The surface this binder covers, on a HicB-like antitoxin domain protein from Pseudomonadota, centers on a strand of aromatic and leucine side chains. A polar loop leads into the strand, and helices flank it.

The target sequence is: MLYPVYVHKDEDTAYGLTFPDFEGCFSAADEMQDIQRMAQEAVELHFDGEDLKLPKPSSPEQWLGDERFQDGFWLLIDIDTSKISPYQCQYVRVFGQTY

The starting design, an 86-residue minibinder, is: SPYELLRKVLSEEEIEEKKEAFGDNFDLLVSVFQGVYENSSIPKGDLANARMIAKVIFDSLAESEHVEETARAQLEMYESFRKARQ

Structure prediction before any mutation:
């Protein structure tokens, strides 16, 4: 499922990734070829073990005036949503034995 | 033309490499690059930023299982930005 991500240069990291649909979800990528993988991992971690509803993707034009999104650019990132579920995460934690 | 900007920020060797890697999708990805650049908040005229965007497009989309579908969706997103600004 395609979600908007805002790519920006932040601090000493190579590139910051902000996901407007996932409150408090941020990622970073040191290399441009890593953006897809780092985005997927950050979203998976954001929902891991949480009782959070997976929102539908926003239309990025609603964010055009947002002060957070004034020095970068927008991408659509393909997130594998089959790996993101409160119910699936709960079952995996029970059967997978987290140590 | 979108190729004119691309040739300013990628070498001929880099362009040939991407043409070989993406085949028939290469022209589509050049259009995505133009769309990202035109719709970015990054100051225009800075070729380093234009090169950064080109690298993101061609390097990040190489990891997508559905390059054509993803690229077309990104172009649709940029068109919606254009309409929203009107």
């Amino acid at each position: 499922m395609l979600y908007p991500v805002y790519v920006h240069k932040d601090e000493d990291t190579a590139y910051g990734l902000t996901f407007p649909d996932f409150e408090g979800c941020f990622s970073a990528a040191d290399e441009m070829q890593d953006i897809q993988r780092m985005a997927q991992e950050a979203v998976e971690l954001h929902f891991d073990g949480e009782d959070l509803k997976l929102p539908k993707p926003s239309s990025p034009e609603q964010w055009l005036g947002d002060e957070r999104f004034q020095d970068g650019f927008w991408l659509l990132i393909d997130i594998d949503t089959s790996k993101i579920s409160p119910y699936q995460c709960q079952y995996v934690r029970v059967f997978g034995q987290t140590y | 033309s979108p190729y004119e900007l691309l040739r300013k920020v990628l070498s001929e060797e880099e362009i040939e490499e991407k043409k070989e890697a993406f085949g028939d999708n290469f022209d589509l990805l050049v259009s995505v690059f133009q769309g990202v650049y035109e719709n970015s908040s990054i100051p225009k005229g800075d070729l380093a930023n234009a090169r950064m965007i080109a690298k993101v497009i061609f390097d990040s989309l190489a990891e997508s299982e559905h390059v054509e579908e993803t690229a077309r969706a990104q172009l649709e997103m940029y068109e919606s930005f254009r309409k929203a600004r009107q």

The binder's fourth helix lies against target Met32, Ile35, Phe73 and Leu75, while its fifth covers target Pro60, Trp74 and Leu76. A binder loop meets the target backbone at Gly72. All structures here, and all verdicts on whether binding rises, falls or holds, are computed rather than measured. Each mutant is made from the best design so far, called the parent, and compared with it.

Predicted binding affinity following Ser60→Ala/Glu63→Asn turns out about the same. In the parent's fourth helix, Ser60 only grazes target Met32, Ile35 and Gln36, and Glu63 rests against that same glutamine. Neither shorter replacement keeps a steady contact, which suggests that the original side chains contribute little. The parent stays as it is.

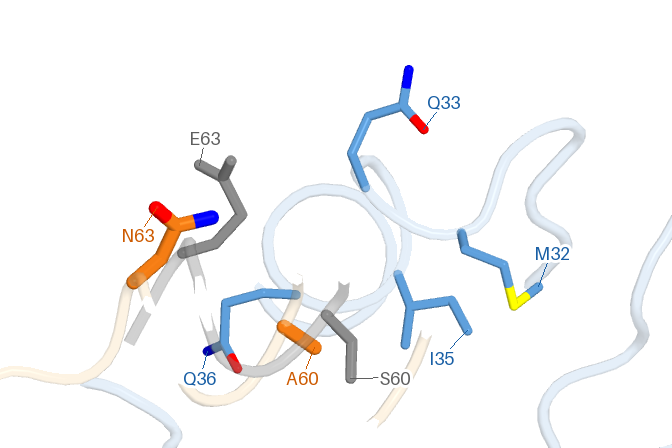
Ser60→Ala/Glu63→Asn, with old side chains in gray, new ones in orange, and target Met32, Gln33, Ile35 and Gln36 in blue. Dashes in these pictures mark polar contacts in a single prediction; the text follows the consensus of the predictions, so the two can differ.

Think of Lys55→Tyr/Asp59→Asn as neutral for predicted binding. The tyrosine lies against target Met32, which the lysine only brushed, while binder position 59 shifts from target Met32 to Gln33. A gain and a loss around the methionine may cancel, and neither edit is kept.

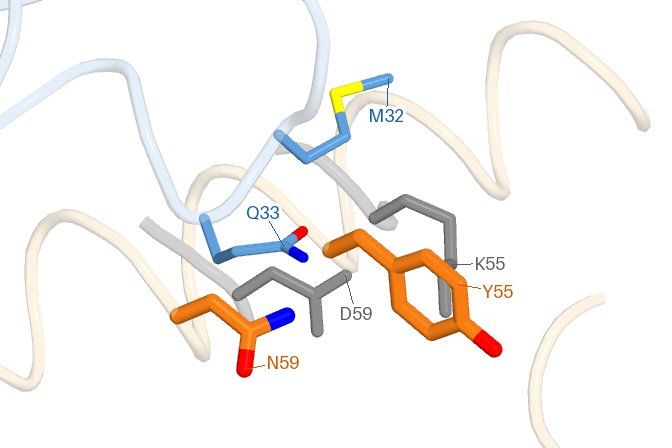
Lys55→Tyr/Asp59→Asn beside target Met32 and Gln33.

In this binder, Gln74→His is predicted to boost binding. The glutamine, in the fifth helix, touches target Leu76 and hydrogen-bonds to its backbone. Histidine does both and also reaches target Leu75. Its flat ring plausibly covers the strand better while still offering a polar nitrogen, enough to outweigh a lost hydrogen bond between binder Ser80 and target Glu61. This mutant becomes the parent.

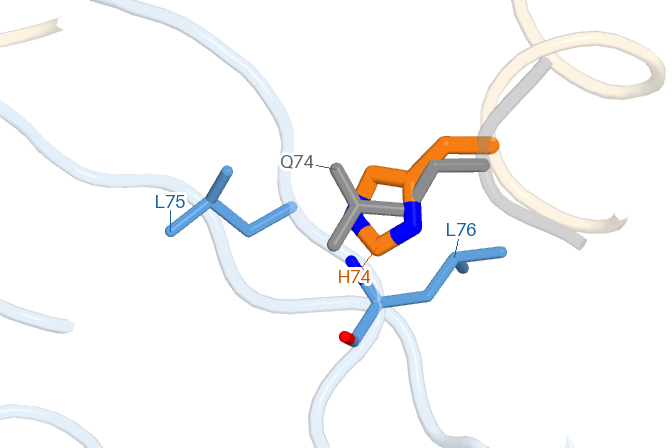
Gln74→His with target Leu75 and Leu76.

Computed affinity after Val56→Met/Ser64→Lys is essentially unchanged. Binder Val56 sits among target Met32, Ile35 and Leu75, and methionine keeps a similar hydrophobic footing, though without Ile35. In the binder's next loop, Ser64 skims target Asp78, but lysine finds no lasting partner despite its opposite charge. The binder's Ser80 regains its hydrogen bond to no evident benefit, and the parent stands.

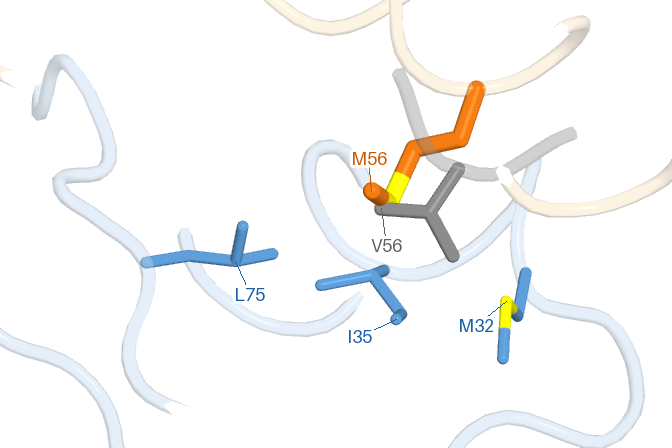
Val56→Met among target Met32, Ile35 and Leu75.

Phe81→Trp/Ala84→Arg is a downgrade to modelled binding. Near the end of the binder's fifth helix, Phe81 nestles against target Pro60, Glu61, Leu64 and Trp74. Tryptophan loses Pro60 and Trp74 from that set, and the arginine only grazes target Glu61. The larger ring may fit poorly, although the effects of the two edits cannot be separated. Both are dropped.

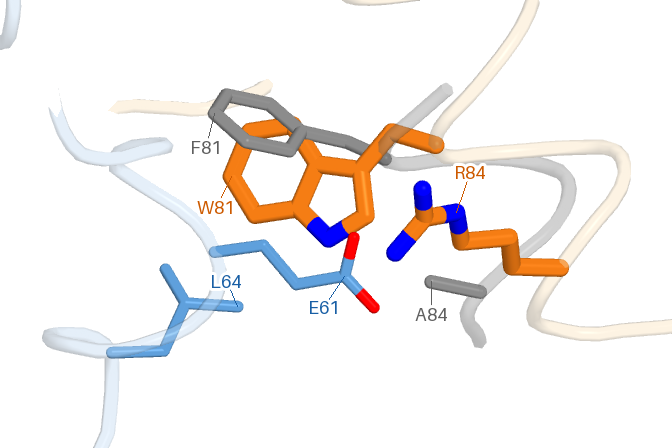
Phe81→Trp/Ala84→Arg near target Glu61 and Leu64, with the old binder laid onto the new pose.

Ala84→Gly, on its own, reduces predicted binding and is also dropped. The alanine lightly touches target Glu61 and Leu64, and glycine loses the leucine. So faint a contact hardly explains the result. Glycine's flexibility may matter more, by loosening the helix that carries binder Phe81.

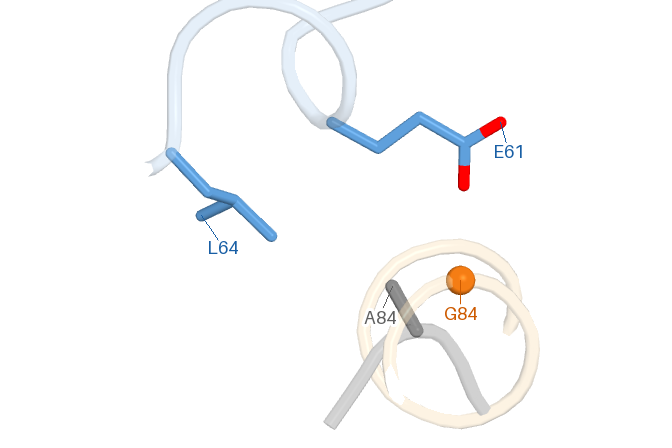
Ala84→Gly next to target Glu61 and Leu64.

Expected affinity following Val36→Tyr/Val56→Ile turns out lower. Position 36, in the binder's third helix, meets target Phe73 with either side chain, while isoleucine at 56 trades target Ile35 for Phe73. Nearby, binder Ser41 loses its contact with target Asp71 and its backbone hydrogen bond to Gly72. Extra bulk around the phenylalanine may be nudging the binder's loop away. Neither edit is kept.

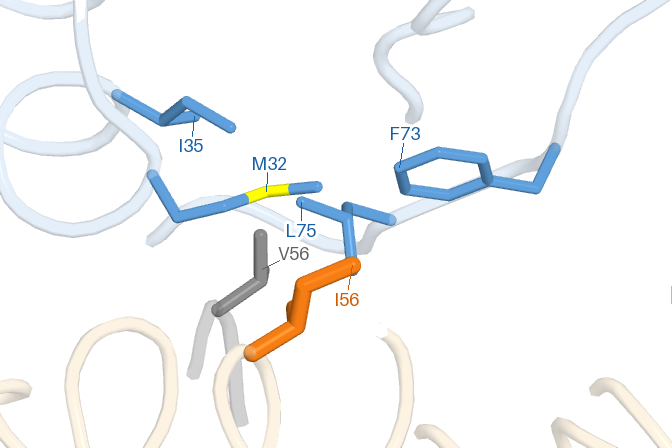
Val56→Ile with target Met32, Ile35, Phe73 and Leu75.

Think of Ile53→Met as a neutral edit for computed binding. Both side chains reach from the fourth helix to target Phe73, so this spot seems to accept a branched or an unbranched hydrophobic residue. Added contacts elsewhere, from binder Asp59 to target Gln33 and binder Ser80 to target Glu61, bring no clear advantage, and the isoleucine stays.

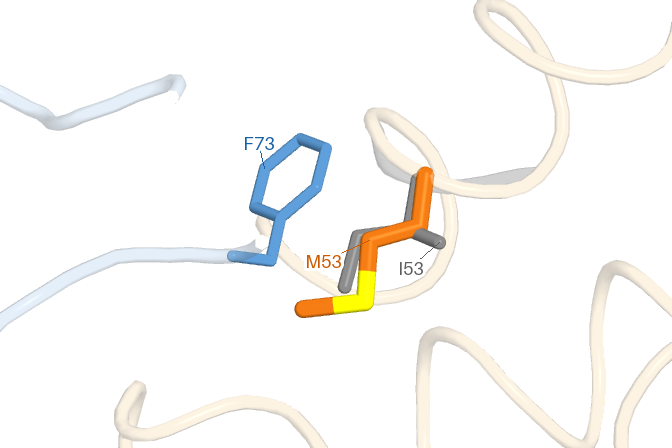
Ile53→Met beside target Phe73.

His74→Val/Met77→Tyr sharply reduces predicted binding. Valine still touches target Leu76, but it loses Leu75 and has no polar side-chain atom to bond with the strand's backbone. Tyrosine keeps the methionine's partners, target Pro60, Trp74 and Leu76, and adds Pro4. The missing hydrogen bond is a likely cost, though a rigid ring replacing a pliable methionine could also hurt. The parent is retained.

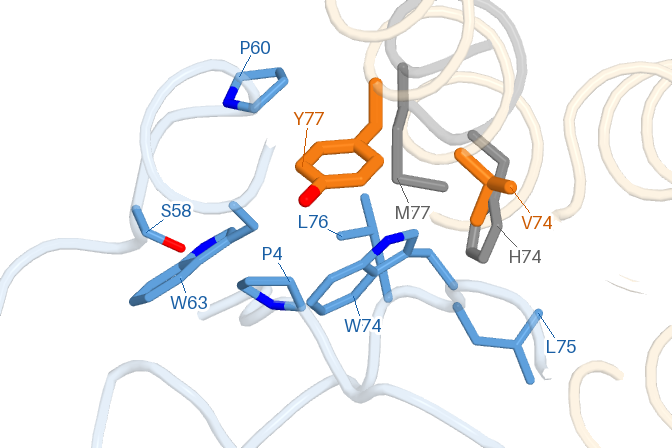
His74→Val/Met77→Tyr amid target residues including Pro4, Pro60, Trp74, Leu75 and Leu76.

Modelled affinity after Val56→Thr/His74→Gln comes out lower. Threonine brings a hydroxyl into a greasy patch, giving up target Ile35 and Leu75 while picking up Phe73. Glutamine keeps the hydrogen bond to the target's Leu76 backbone, but its packing is confined to Leu75. Since glutamine has already ranked below histidine here, threonine's share of the loss is unclear. Both edits are discarded.

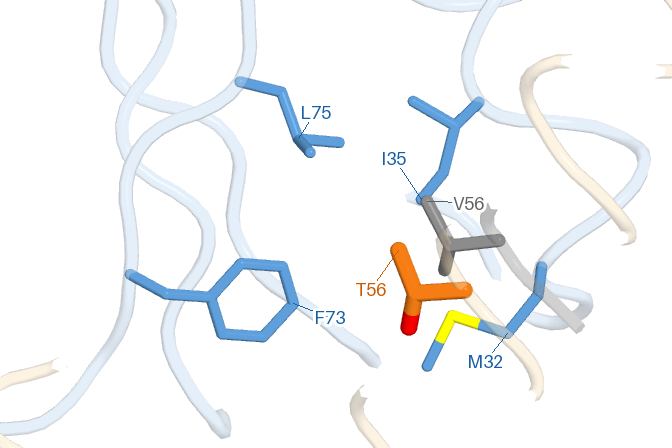
Val56→Thr among target Met32, Ile35, Phe73 and Leu75.

Met52→Val counts as neutral for predicted binding. From the fourth helix, the methionine spans target Tyr15, Met32 and Phe73, and the shorter valine lets go of only the phenylalanine. That contact appears dispensable, perhaps because other binder residues also cover the ring. The parent keeps its methionine.

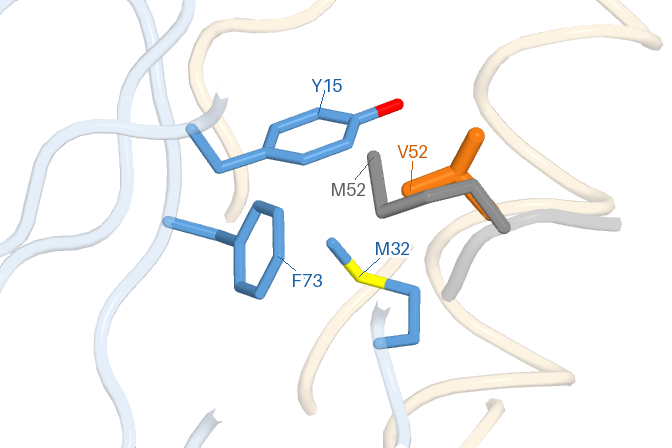
Met52→Val with target Tyr15, Met32 and Phe73.

In this binder, Asp59→His/Ser60→Leu greatly boosts computed binding. The parent's Asp59 has no stable partner, and its Ser60 only skims the target. Now histidine lies against target Met32, and leucine reaches Leu75 on the strand. Farther off, binder Ser41 gains hydrogen bonds to target Tyr6 and the Asp71 backbone. Larger side chains plausibly bury hydrophobic surface that the small polar ones left open, though neither edit can claim the gain alone. Both pass into the new parent.

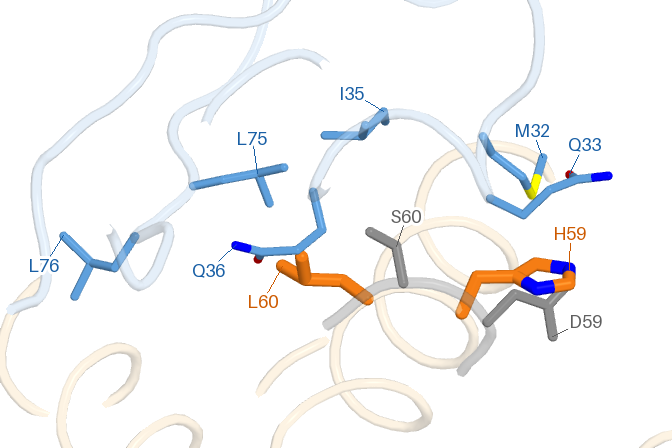
Asp59→His/Ser60→Leu with target Met32, Gln33, Ile35, Gln36, Leu75 and Leu76.

Predicted affinity following Ile42→Leu turns out much the same. This binder loop residue stays against target Gly72 and Phe73, but loses its contact with Asp71 and its backbone hydrogen bond to the glycine. The new bonds from binder Ser41 also disappear. The loop seems to tolerate some rearrangement while a hydrophobic side chain remains in place. Isoleucine is retained.

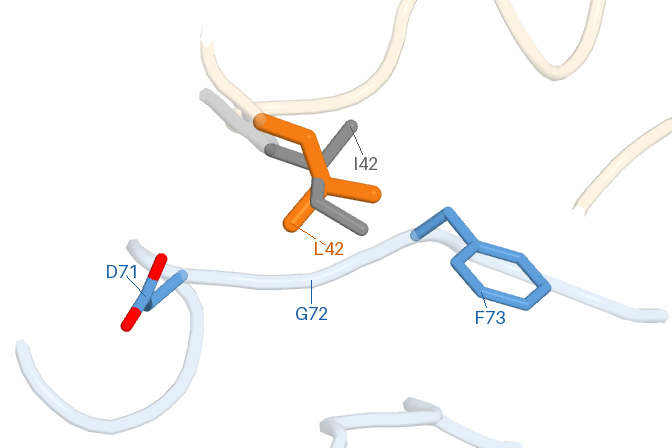
Ile42→Leu alongside target Asp71, Gly72 and Phe73.

Think of Ile57→Arg/Ser80→Ala as a large downgrade to expected binding. In the fourth helix, the isoleucine scarcely reaches target Leu75, whereas arginine presses against it. In the fifth, alanine touches target Glu61 but cannot make the serine's hydrogen bond. That bond has come and gone in neutral mutants, so suspicion falls on placing a charge in hydrophobic surroundings, though the arginine is not tested alone. The pair is rejected.

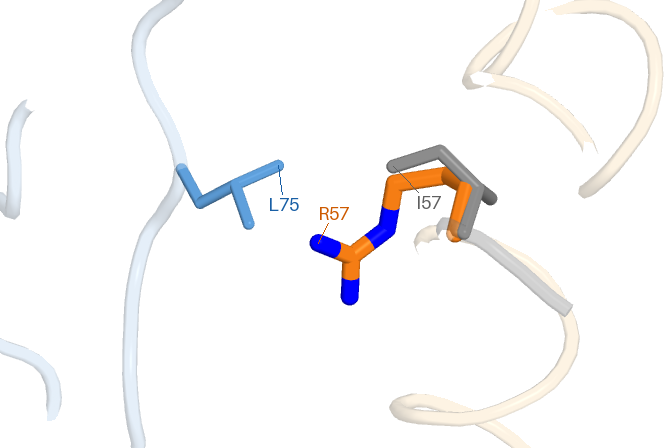
Ile57→Arg next to target Leu75.

His59→Glu reduces modelled binding, leaving the parent in place. The histidine rests on target Met32, while glutamate here only brushes Gln33. Binder Ser41 also loses its hydrogen bonds to target Tyr6 and Asp71. A reasonable reading is that this mutant gives up useful packing on the methionine and gets little back.

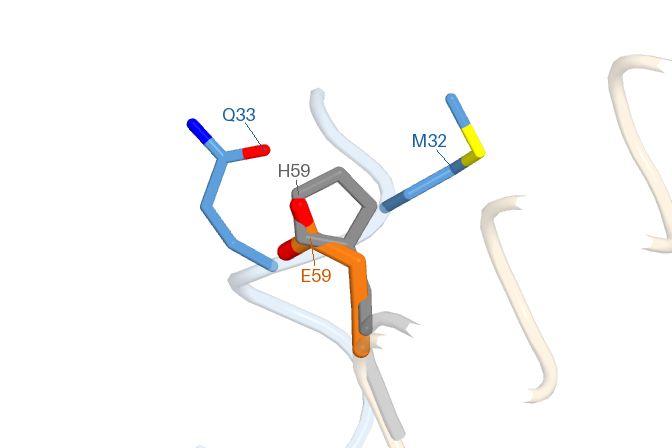
His59→Glu near target Met32 and Gln33.

Computed affinity after Ala73→Ile turns out far lower. The alanine, in the fifth helix, sits just within reach of target Leu2 and Leu76, and isoleucine makes fuller contact with both. That sounds favorable, so the local contacts do not explain the loss. The branched side chain may be too big for the gap and shift the binder, consistent with altered contacts at binder Ser41 and Ile42. Alanine stays.

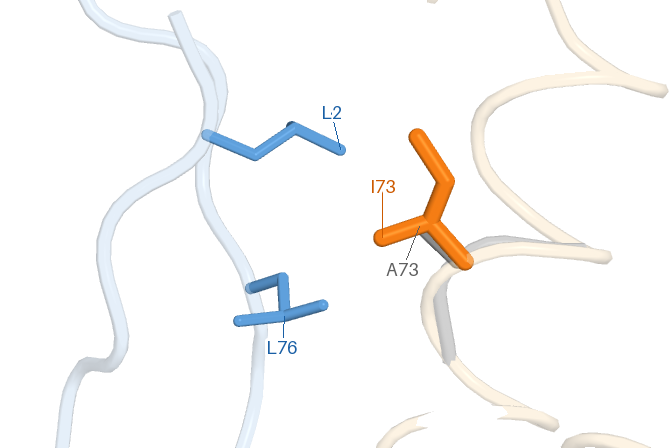
Ala73→Ile with target Leu2 and Leu76.

Ile42→Asn/His74→Leu is a steep downgrade to predicted binding. The polar asparagine loses the isoleucine's hold on target Asp71, Gly72 and Phe73. Leucine still covers target Leu75 and Leu76 but lacks histidine's hydrogen bond to the backbone, and binder Leu60 slips off target Leu75. The grip appears weakened at separate points along the strand, and either edit could be responsible. Neither is kept.

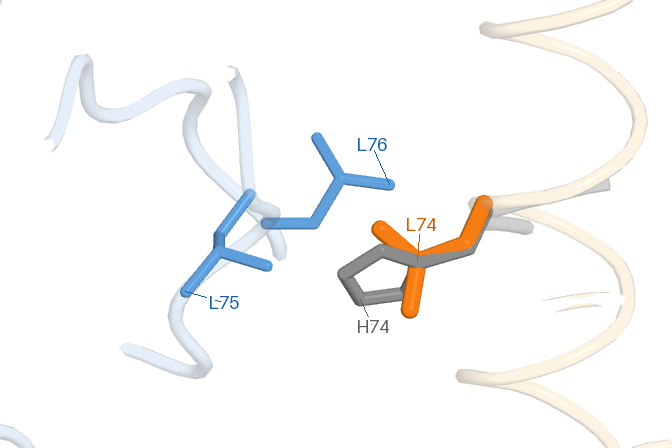
His74→Leu beside target Leu75 and Leu76.

In this binder, His59→Glu/Glu63→Gln is predicted to boost binding. The parent's Glu63 only grazes target Gln33 and Gln36, but glutamine, whose amide can donate a hydrogen bond, engages the Gln33 backbone. Binder Glu59 now settles against target Met32 and Gln33. Because His59→Glu alone was unfavorable, the difference traces to Glu63→Gln, which may also relieve repulsion between glutamates a helical turn apart. This mutant becomes the parent.

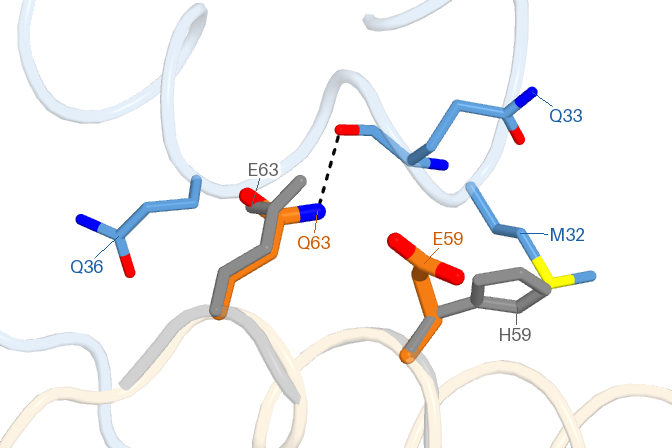
His59→Glu/Glu63→Gln with target Met32, Gln33 and Gln36.

Modelled affinity following Ile42→Phe is about unchanged. The ring keeps contact with target Phe73 but leaves Gly72, and binder Ser41 swaps its hydrogen bonds to target Tyr6 and Asp71 for simple contact with the aspartate. As with leucine, another hydrophobic side chain seems to serve about as well, and the parent stands.

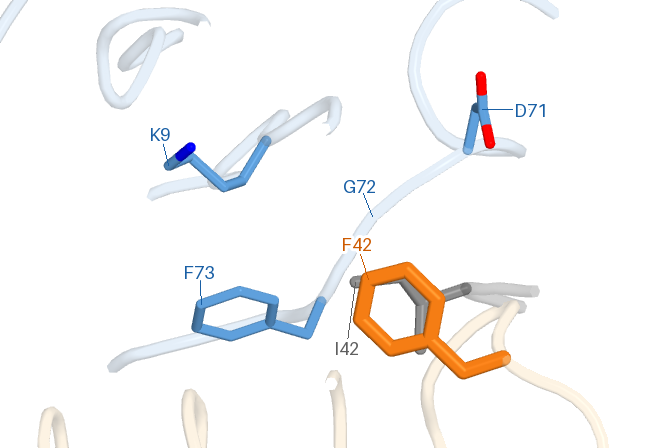
Ile42→Phe near target Lys9, Asp71, Gly72 and Phe73.

The best design overall carries Asp59→Glu/Ser60→Leu/Glu63→Gln/Gln74→His relative to the start. It is predicted to bind far better than the starting design, and its interface is modelled with confidence.

Its sequence is: SPYELLRKVLSEEEIEEKKEAFGDNFDLLVSVFQGVYENSSIPKGDLANARMIAKVIFELLAQSEHVEETARAHLEMYESFRKARQ

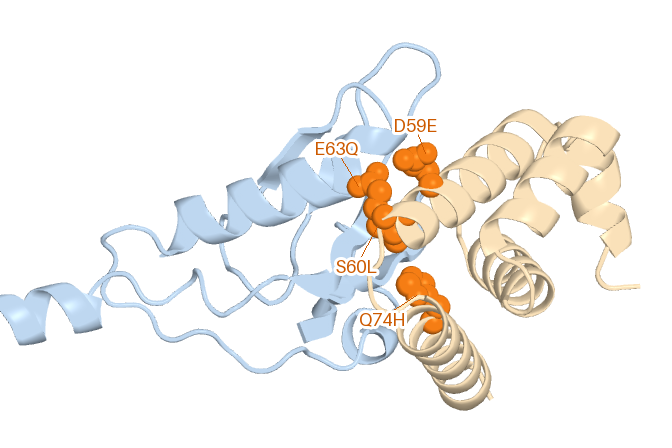
The whole final complex, with the target in pale blue, the binder in pale orange, and side chains that differ from the start as orange spheres.

The predictions favor a binder that covers this target's hydrophobic strand and hydrogen-bonds to its exposed backbone. Histidine at binder position 74 does both, at target Leu75 and Leu76. Farther along the fifth helix, the favored design keeps Met77 and Phe81 against target Pro60 and Trp74, with alanines at binder positions 73 and 84.

On the binder's fourth helix, the preferred pattern is hydrophobic side chains at 52, 53, 56, 57 and 60, with some freedom of shape at 52 and 53. Position 59 does best lying against target Met32, either as histidine or as glutamate accompanied by a glutamine at 63 that bonds to the target's Gln33 backbone. In the binder's loop, Ser41 pairs with the backbone of target Gly72, and position 42 can meet target Phe73 with isoleucine, leucine or phenylalanine.

The clearest things to avoid in the binder are a bulky residue at 73, glycine at 84, and glutamates at both 59 and 63. With less certainty, since the edits came in pairs, the predictions also disfavor a charge at 57, a polar residue at 42, larger rings at 36, 77 or 81, and a side chain at 74 that cannot hydrogen-bond to the strand.